# A minibinder against a Thioclava DUF4054 protein

A tryptophan, its broad indole ring set near an aspartate and several small hydrophobic side chains, is the landmark of this site on the DUF4054 domain-containing protein from Thioclava. The binder is a helical miniprotein of 93 residues. Every structure and every statement about binding here comes from computation, and none from experiment.

Target sequence: MSFDILFCRNQEDVLDLKNHTDFLALFDADIGGRVYDGYDDFYVTDQTLAIADARLAVALTSAGIGSHEVQSEIPNGFCDIDARTAHWSYLLRCYPALLEMLRENIRDHGPLVCAYG

Starting binder: SYFIIMLEELIEKLKQPLTPKKKALYFVMIERQNERILETVPDVTPFKDLVDEALDLFLSEIEKLKEDFPDDIDDIEYIVEVFKRIKEYIASQ

Co-folded model of the target and the binder:
Amino acid sequence: MSFDILFCRNQEDVLDLKNHTDFLALFDADIGGRVYDGYDDFYVTDQTLAIADARLAVALTSAGIGSHEVQSEIPNGFCDIDARTAHWSYLLRCYPALLEMLRENIRDHGPLVCAYG
Amino acid sequence: SYFIIMLEELIEKLKQPLTPKKKALYFVMIERQNERILETVPDVTPFKDLVDEALDLFLSEIEKLKEDFPDDIDDIEYIVEVFKRIKEYIASQ
Repeated sequence: MSFDILFCRNQEDVLDLKNHTDFLALFDADIGGRVYDGYDDFYVTDQTLAIADARLAVALTSAGIGSHEVQSEIPNGFCDIDARTAHWSYLLRCYPALLEMLRENIRDHGPLVCAYG
Repeated sequence: SYFIIMLEELIEKLKQPLTPKKKALYFVMIERQNERILETVPDVTPFKDLVDEALDLFLSEIEKLKEDFPDDIDDIEYIVEVFKRIKEYIASQ
């Protein structure tokens, strides 16, 4: 099954991810159950990202991944890969940089909406 | 143990009323979570019951999932094969 994940503002797509369900899981507190409207969109704010950061930190610790093993920048082409073809530990090591990119975007331009499906 | 806790939480979410999209998302997340547990947890024996429960829930929903997502039938069938391989691996330990 395929799940695309879009972070956007108005008419601008900021981040489009293919099958990154491990990233979407970091937002579990914001993934509300909606019945049959076809959209479970949620706002992405500094608070949303702080919760996602905390969940990611626990996942990294549980996996034995130290802070020195995470990527400081998003690898070239990372957002184009299908996450189903990548190992989960590689993805987790890249997600701190991805959350930071979203935080910088929100700081500069205001909140985002996340849609998935 | 965090990954085991996440699997337990996902299984409990599947027991609640869910939209078809949420249900499918949680099964995909469970599939990914099983892989992480097998690679990070040294003793998988306590994990066997959770895998059995997750597979039973998936099989009970599989025909409705195929009706709701007819373009994904091959992927839905692949999830069954993943669960079977995981159960065989655990049984061999």

Each variant changes the best binder so far, called the incumbent, and is compared with it.

## The loop before helix 2

T19S leaves predicted affinity about the same. The binder's Thr19 only grazes the target's Tyr36 and Asp40, and serine, which keeps the hydroxyl and drops a methyl, still grazes Asp40. The starting design remains the incumbent.

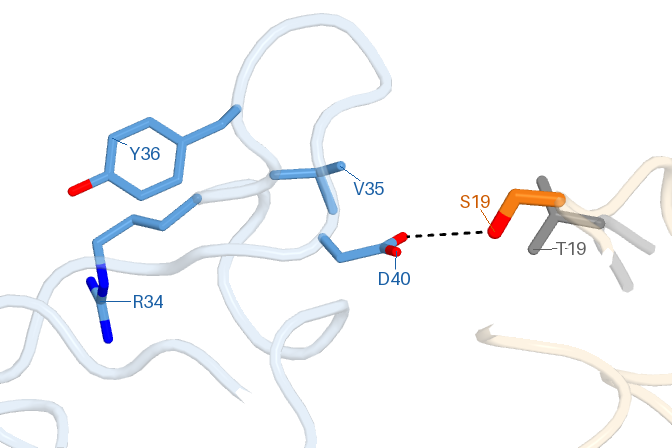
T19S near the target's Tyr36 and Asp40, with the old side chain gray, the new one orange and target residues blue. Dashes in these pictures mark polar contacts in a single prediction; the text follows the consensus of the predictions, so the two can differ.

## The target's N-terminus

V28Y is predicted to weaken binding. Val28, in the binder's helix 2, rests against the target's Met1 and Phe3. Tyrosine keeps both contacts and adds a hydrogen bond to the Met1 backbone, while the binder's Lys21 stops packing against the target's Asp40. The larger ring may disturb how the helix sits.

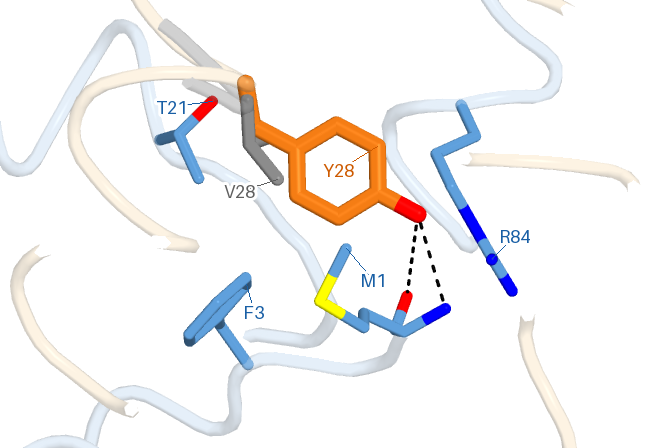
V28Y with the target's Met1, Phe3, Thr21 and Arg84.

D72L is predicted to destabilize the complex severely. The binder's loop residue Asp72 lies against the target's Met1, as does the leucine, although the binder's Phe69 loses its hold there. An acid may suit the positively charged end of the target chain, but the contacts show no such salt bridge.

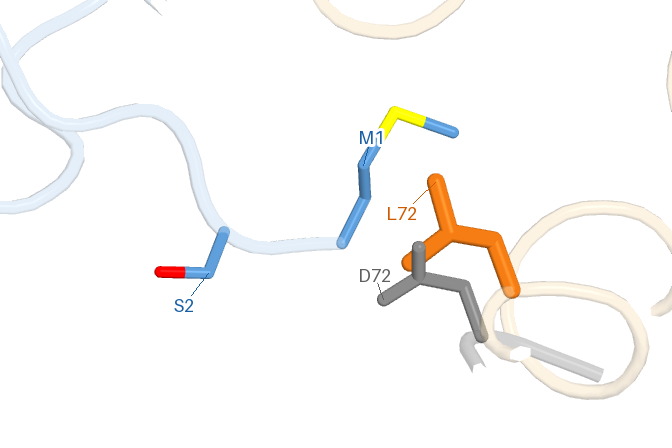
D72L beside the target's Met1 and Ser2.

With V28T, predicted affinity falls steeply. Threonine has nearly the shape of valine, yet it only brushes the target's Met1, Phe3 and Thr21. Exchanging a methyl for a hydroxyl probably spoils a hydrophobic fit. Together with the tyrosine result, this suggests that the position needs a compact, nonpolar side chain.

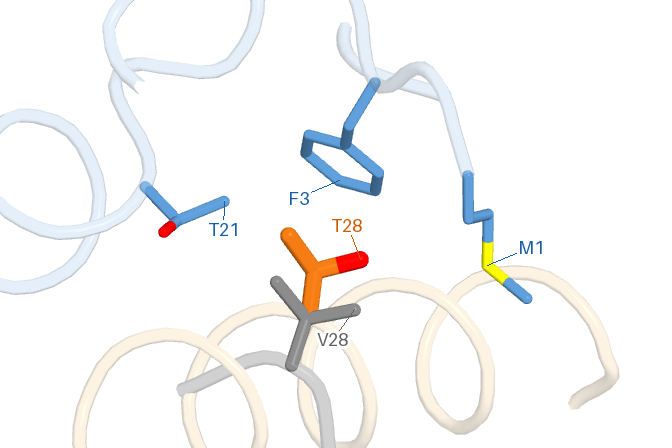
V28T facing the target's Met1, Phe3 and Thr21.

## Helix 2 over Asp22

T19S+R36N is predicted to strengthen binding and becomes the incumbent. In the binder's helix 2, Arg36 forms a salt bridge with the target's Asp22 and leans on Trp88. The shorter, neutral asparagine hydrogen-bonds to Asp22 and retains the Trp88 contact. The binder's Ser19 now hydrogen-bonds to the target's Tyr36, and the binder's Leu18 and Lys22 settle against that ring. Since T19S alone makes no clear difference, the gain seems to need R36N, possibly in cooperation with the serine.

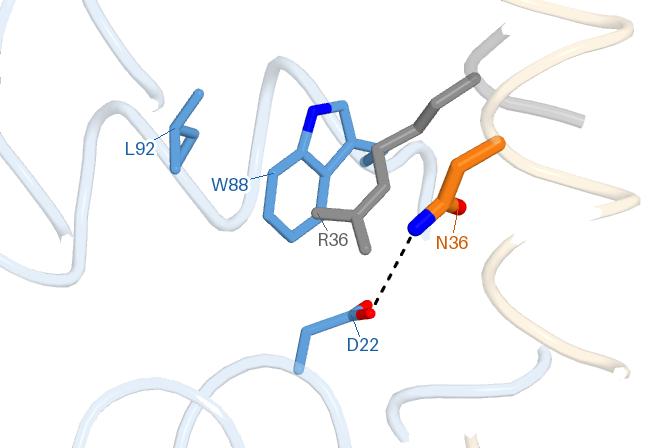
R36N with the target's Asp22, Trp88 and Leu92.

R32H+D75E makes the binder much less likely to bind, by the model. The binder's Arg32 pairs with the target's Asp22 and hydrogen-bonds to the backbone of Ala83 and Ala86. Histidine, shorter and mostly uncharged, offers just a hydrogen bond to the target's Thr21. In the binder's helix 4, Glu75 keeps the aspartate's hydrogen bond to the target's Met1 backbone and reaches Arg84, but no longer packs against Met1. Losing the arginine network is a plausible cause, though the two changes cannot be separated.

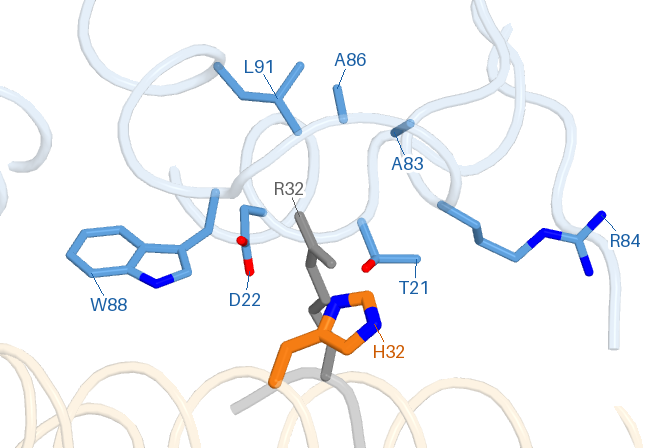
R32H among the target's Thr21, Asp22, Ala83, Ala86 and Trp88.

M29R is predicted to weaken binding greatly. The binder's Met29 covers the target's Leu24 and Ala25. Arginine gives up Leu24, touches Thr21 and forms a salt bridge with Asp22, and the binder shifts on the target. A charged group apparently makes a poor substitute on this nonpolar patch, even when it finds a partner.

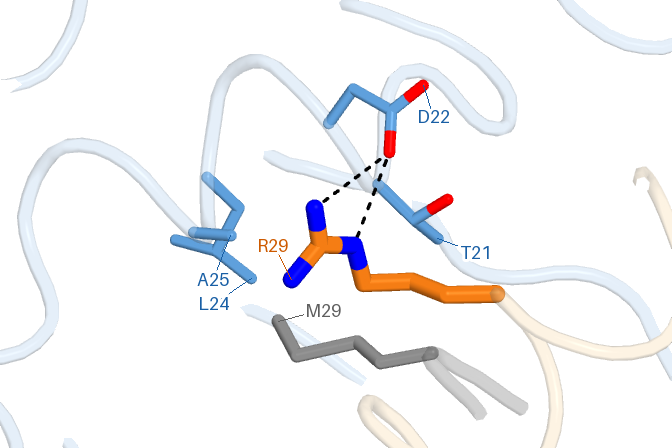
M29R over the target's Thr21, Asp22, Leu24 and Ala25.

## Helix 1 beside Val58 and Ser62

Y2F brings a large fall in predicted affinity. The binder's Tyr2 packs against the target's Val58 and Ala59 and has a backbone hydrogen bond with Ser62. Phenylalanine preserves the packing, but that bond disappears, as do distant contacts with the target's Tyr36. Only a hydroxyl is removed, and the contacts do not readily explain so large an effect.

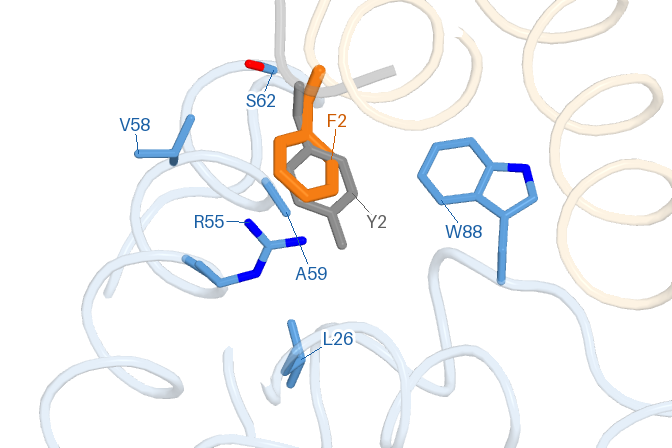
Y2F near the target's Val58, Ala59, Ser62 and Trp88.

## The start of helix 2 and its loop

P17V is predicted to destabilize the complex greatly, and the model finds no reliable placement for the binder. The binder's Pro17 hardly reaches the target's Tyr36, so direct contact is an unlikely explanation. Proline's rigid ring may instead shape the loop leading into helix 2.

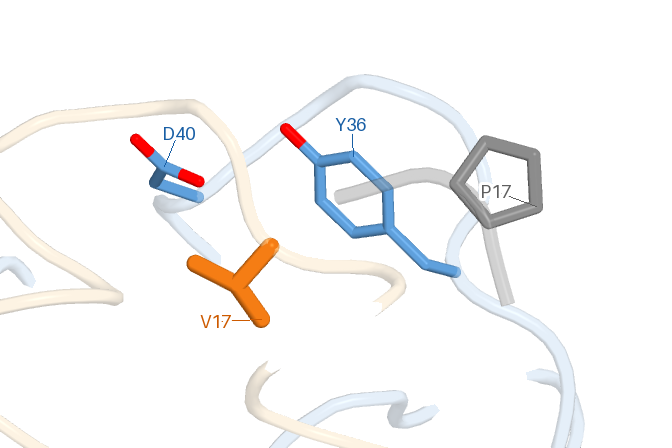
P17V near the target's Tyr36 and Asp40, with the variant laid onto the earlier design's pose.

Y26L also leaves the binder far less likely to bind, by the model, with no dependable bound arrangement. The binder's Tyr26 hydrogen-bonds to the target's Asp30, which a leucine side chain cannot do. That bond or the aromatic ring may help position the helix.

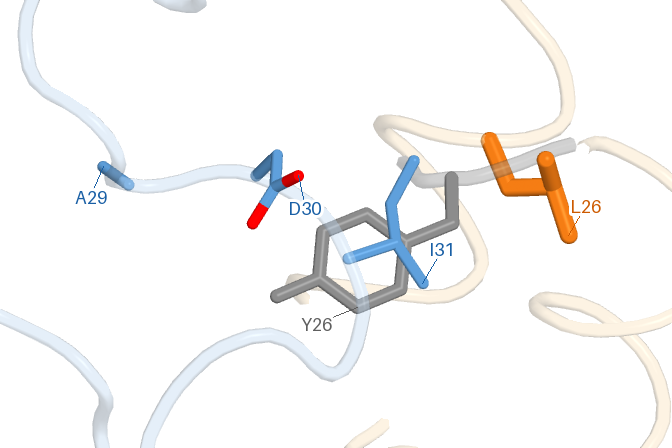
Y26L beside the target's Ala29, Asp30 and Ile31.

Predicted affinity falls with K22Q. The binder's Lys22 forms a salt bridge with the target's Asp30, lies against Tyr36 and hydrogen-bonds to Tyr116. Glutamine merely rests on the target's Asp40. Positive charge probably suits this acidic edge better than a neutral amide does.

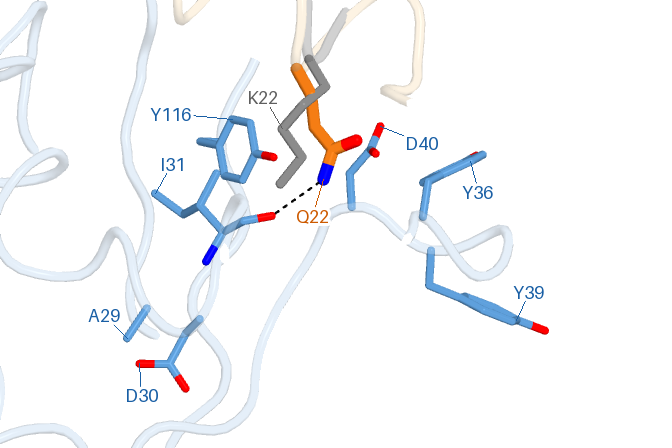
K22Q among the target's Asp30, Tyr36, Asp40 and Tyr116.

A24G is predicted to weaken binding. The methyl of the binder's Ala24 meets the target's Met1, whereas glycine scarcely touches Met1 or Phe3. Glycine also favors a helix less than alanine does, so both packing and helix stability may suffer.

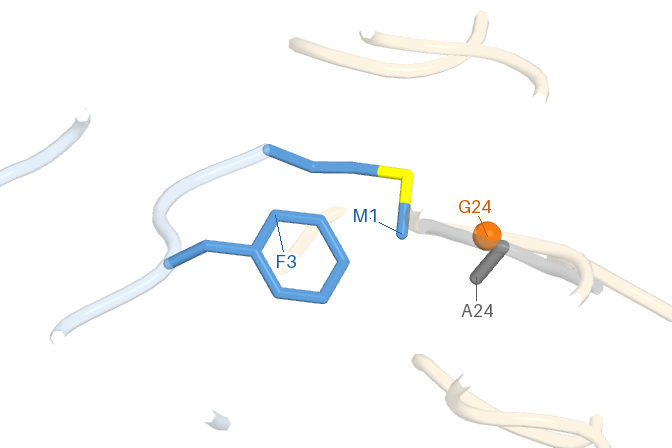
A24G facing the target's Met1 and Phe3.

## Around Trp88 and across to Met1

V41F is predicted to stabilize the complex and is carried forward. The binder's loop residue Val41 has no consistent target contact, and phenylalanine only skims the target's Ser62. The benefit may be indirect: the binder's Phe3 gains packing on Ser62, and its Glu39 gains a hydrogen bond to the target's Trp88 backbone. The contacts with the target's Tyr36 vanish, so their loss alone probably does not explain the earlier setbacks.

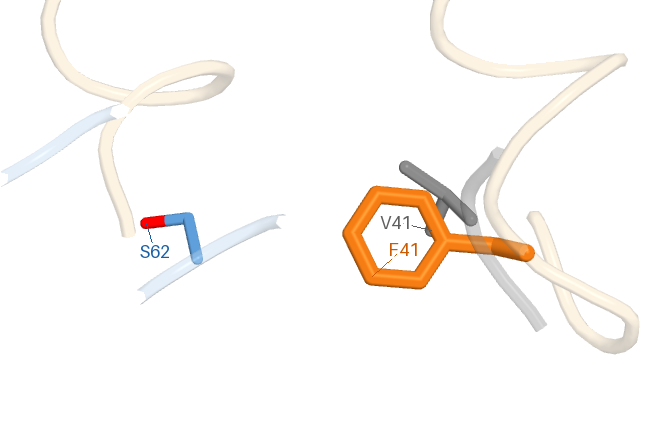
V41F near the target's Ser62.

L25Y+E39D is predicted to weaken binding sharply. At binder position 25, tyrosine touches the same target residues as leucine: Phe3, Leu24 and Tyr116. The binder's Glu39 lies against the target's His87 and hydrogen-bonds to Ser89 and the Trp88 backbone, while aspartate, one carbon shorter, barely reaches this region. Lost reach could account for the result, but so could crowding by the tyrosine, since the binder's Met29 also leaves the target's Leu24.

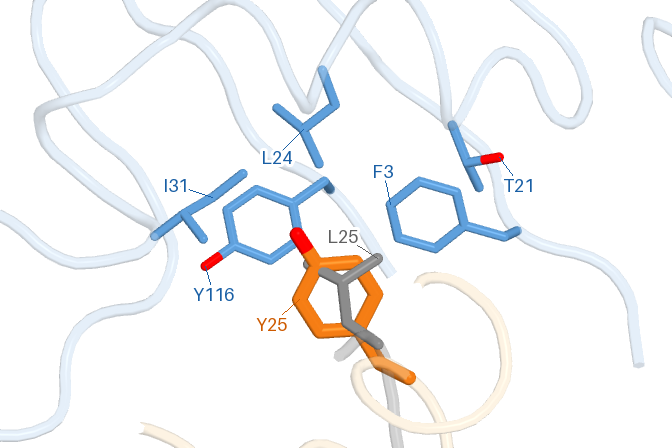
L25Y against the target's Phe3, Leu24 and Tyr116.

D72G makes binding much less likely, by the model. Glycine all but loses the aspartate's contact with the target's Met1, and the binder's Glu39 loses its hydrogen bonds to the target's Trp88 and Ser89. Leucine keeps the Met1 contact and also fares badly, so aspartate probably contributes more than bulk, perhaps through its charge or by shaping the loop.

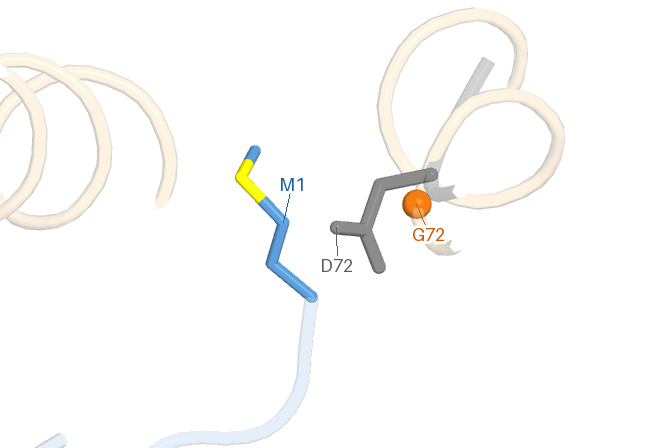
D72G beside the target's Met1.

Predicted affinity rises with F3H, which becomes the incumbent. In helix 1, the binder's Phe3 touches the target's Ser62 and Trp88, and the smaller, more polar histidine keeps only Trp88. The binder's Tyr2 gains the target's Leu26 and its Leu25 gains Thr21, although its Arg32 loses the backbone bonds to the target's Ala83 and Ala86. The smaller ring may let its neighbors settle better, but the mixed contacts leave the cause uncertain.

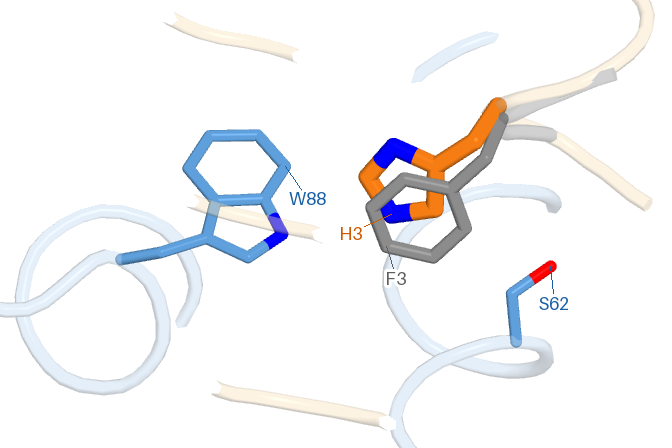
F3H with the target's Ser62 and Trp88.

## The whole interface

The best design carries F3H+T19S+R36N+V41F. By the model, it is far more likely to bind than the starting design, and its interface is predicted with confidence.

Final binder: SYHIIMLEELIEKLKQPLSPKKKALYFVMIERQNENILETFPDVTPFKDLVDEALDLFLSEIEKLKEDFPDDIDDIEYIVEVFKRIKEYIASQ

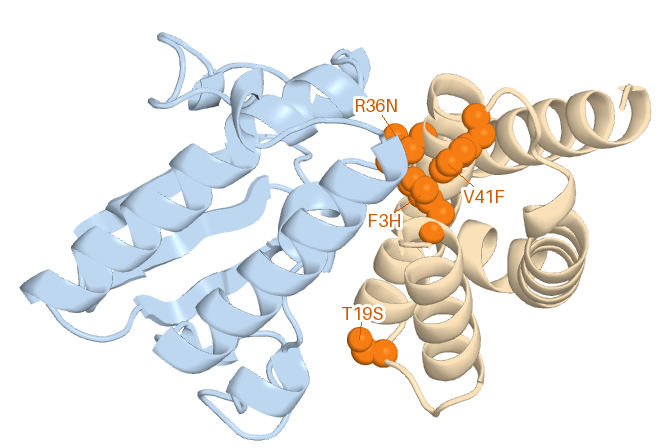
The final complex, with the target pale blue, the binder pale orange and side chains that differ from the start as orange spheres.

The predictions favor a nonpolar center on helix 2, with the binder's Ala24, Leu25, Val28 and Met29 covering the target's Met1, Phe3, Thr21, Leu24 and Ala25. Close fit appears to matter: glycine at 24, a polar or bulky residue at 28 and arginine at 29 are all disfavored.

Around that center, the modelled interface pairs the binder's Lys21 and Lys22 with the target's Asp40, and its Arg32 and Asn36 with Asp22. The target's Trp88 is met by the binder's Tyr2, His3, Asn36 and Glu39. The predictions support keeping the long side chains at binder positions 32 and 39, though each is tested only alongside another change.

At the edges, the model prefers the binder's Tyr2 and Tyr26 with their hydroxyl-bearing rings, Pro17 and Phe41 in the loops, and Asp72 next to the target's Met1. It gives no support to adding a salt bridge or hydrogen bond at the expense of an existing hydrophobic fit.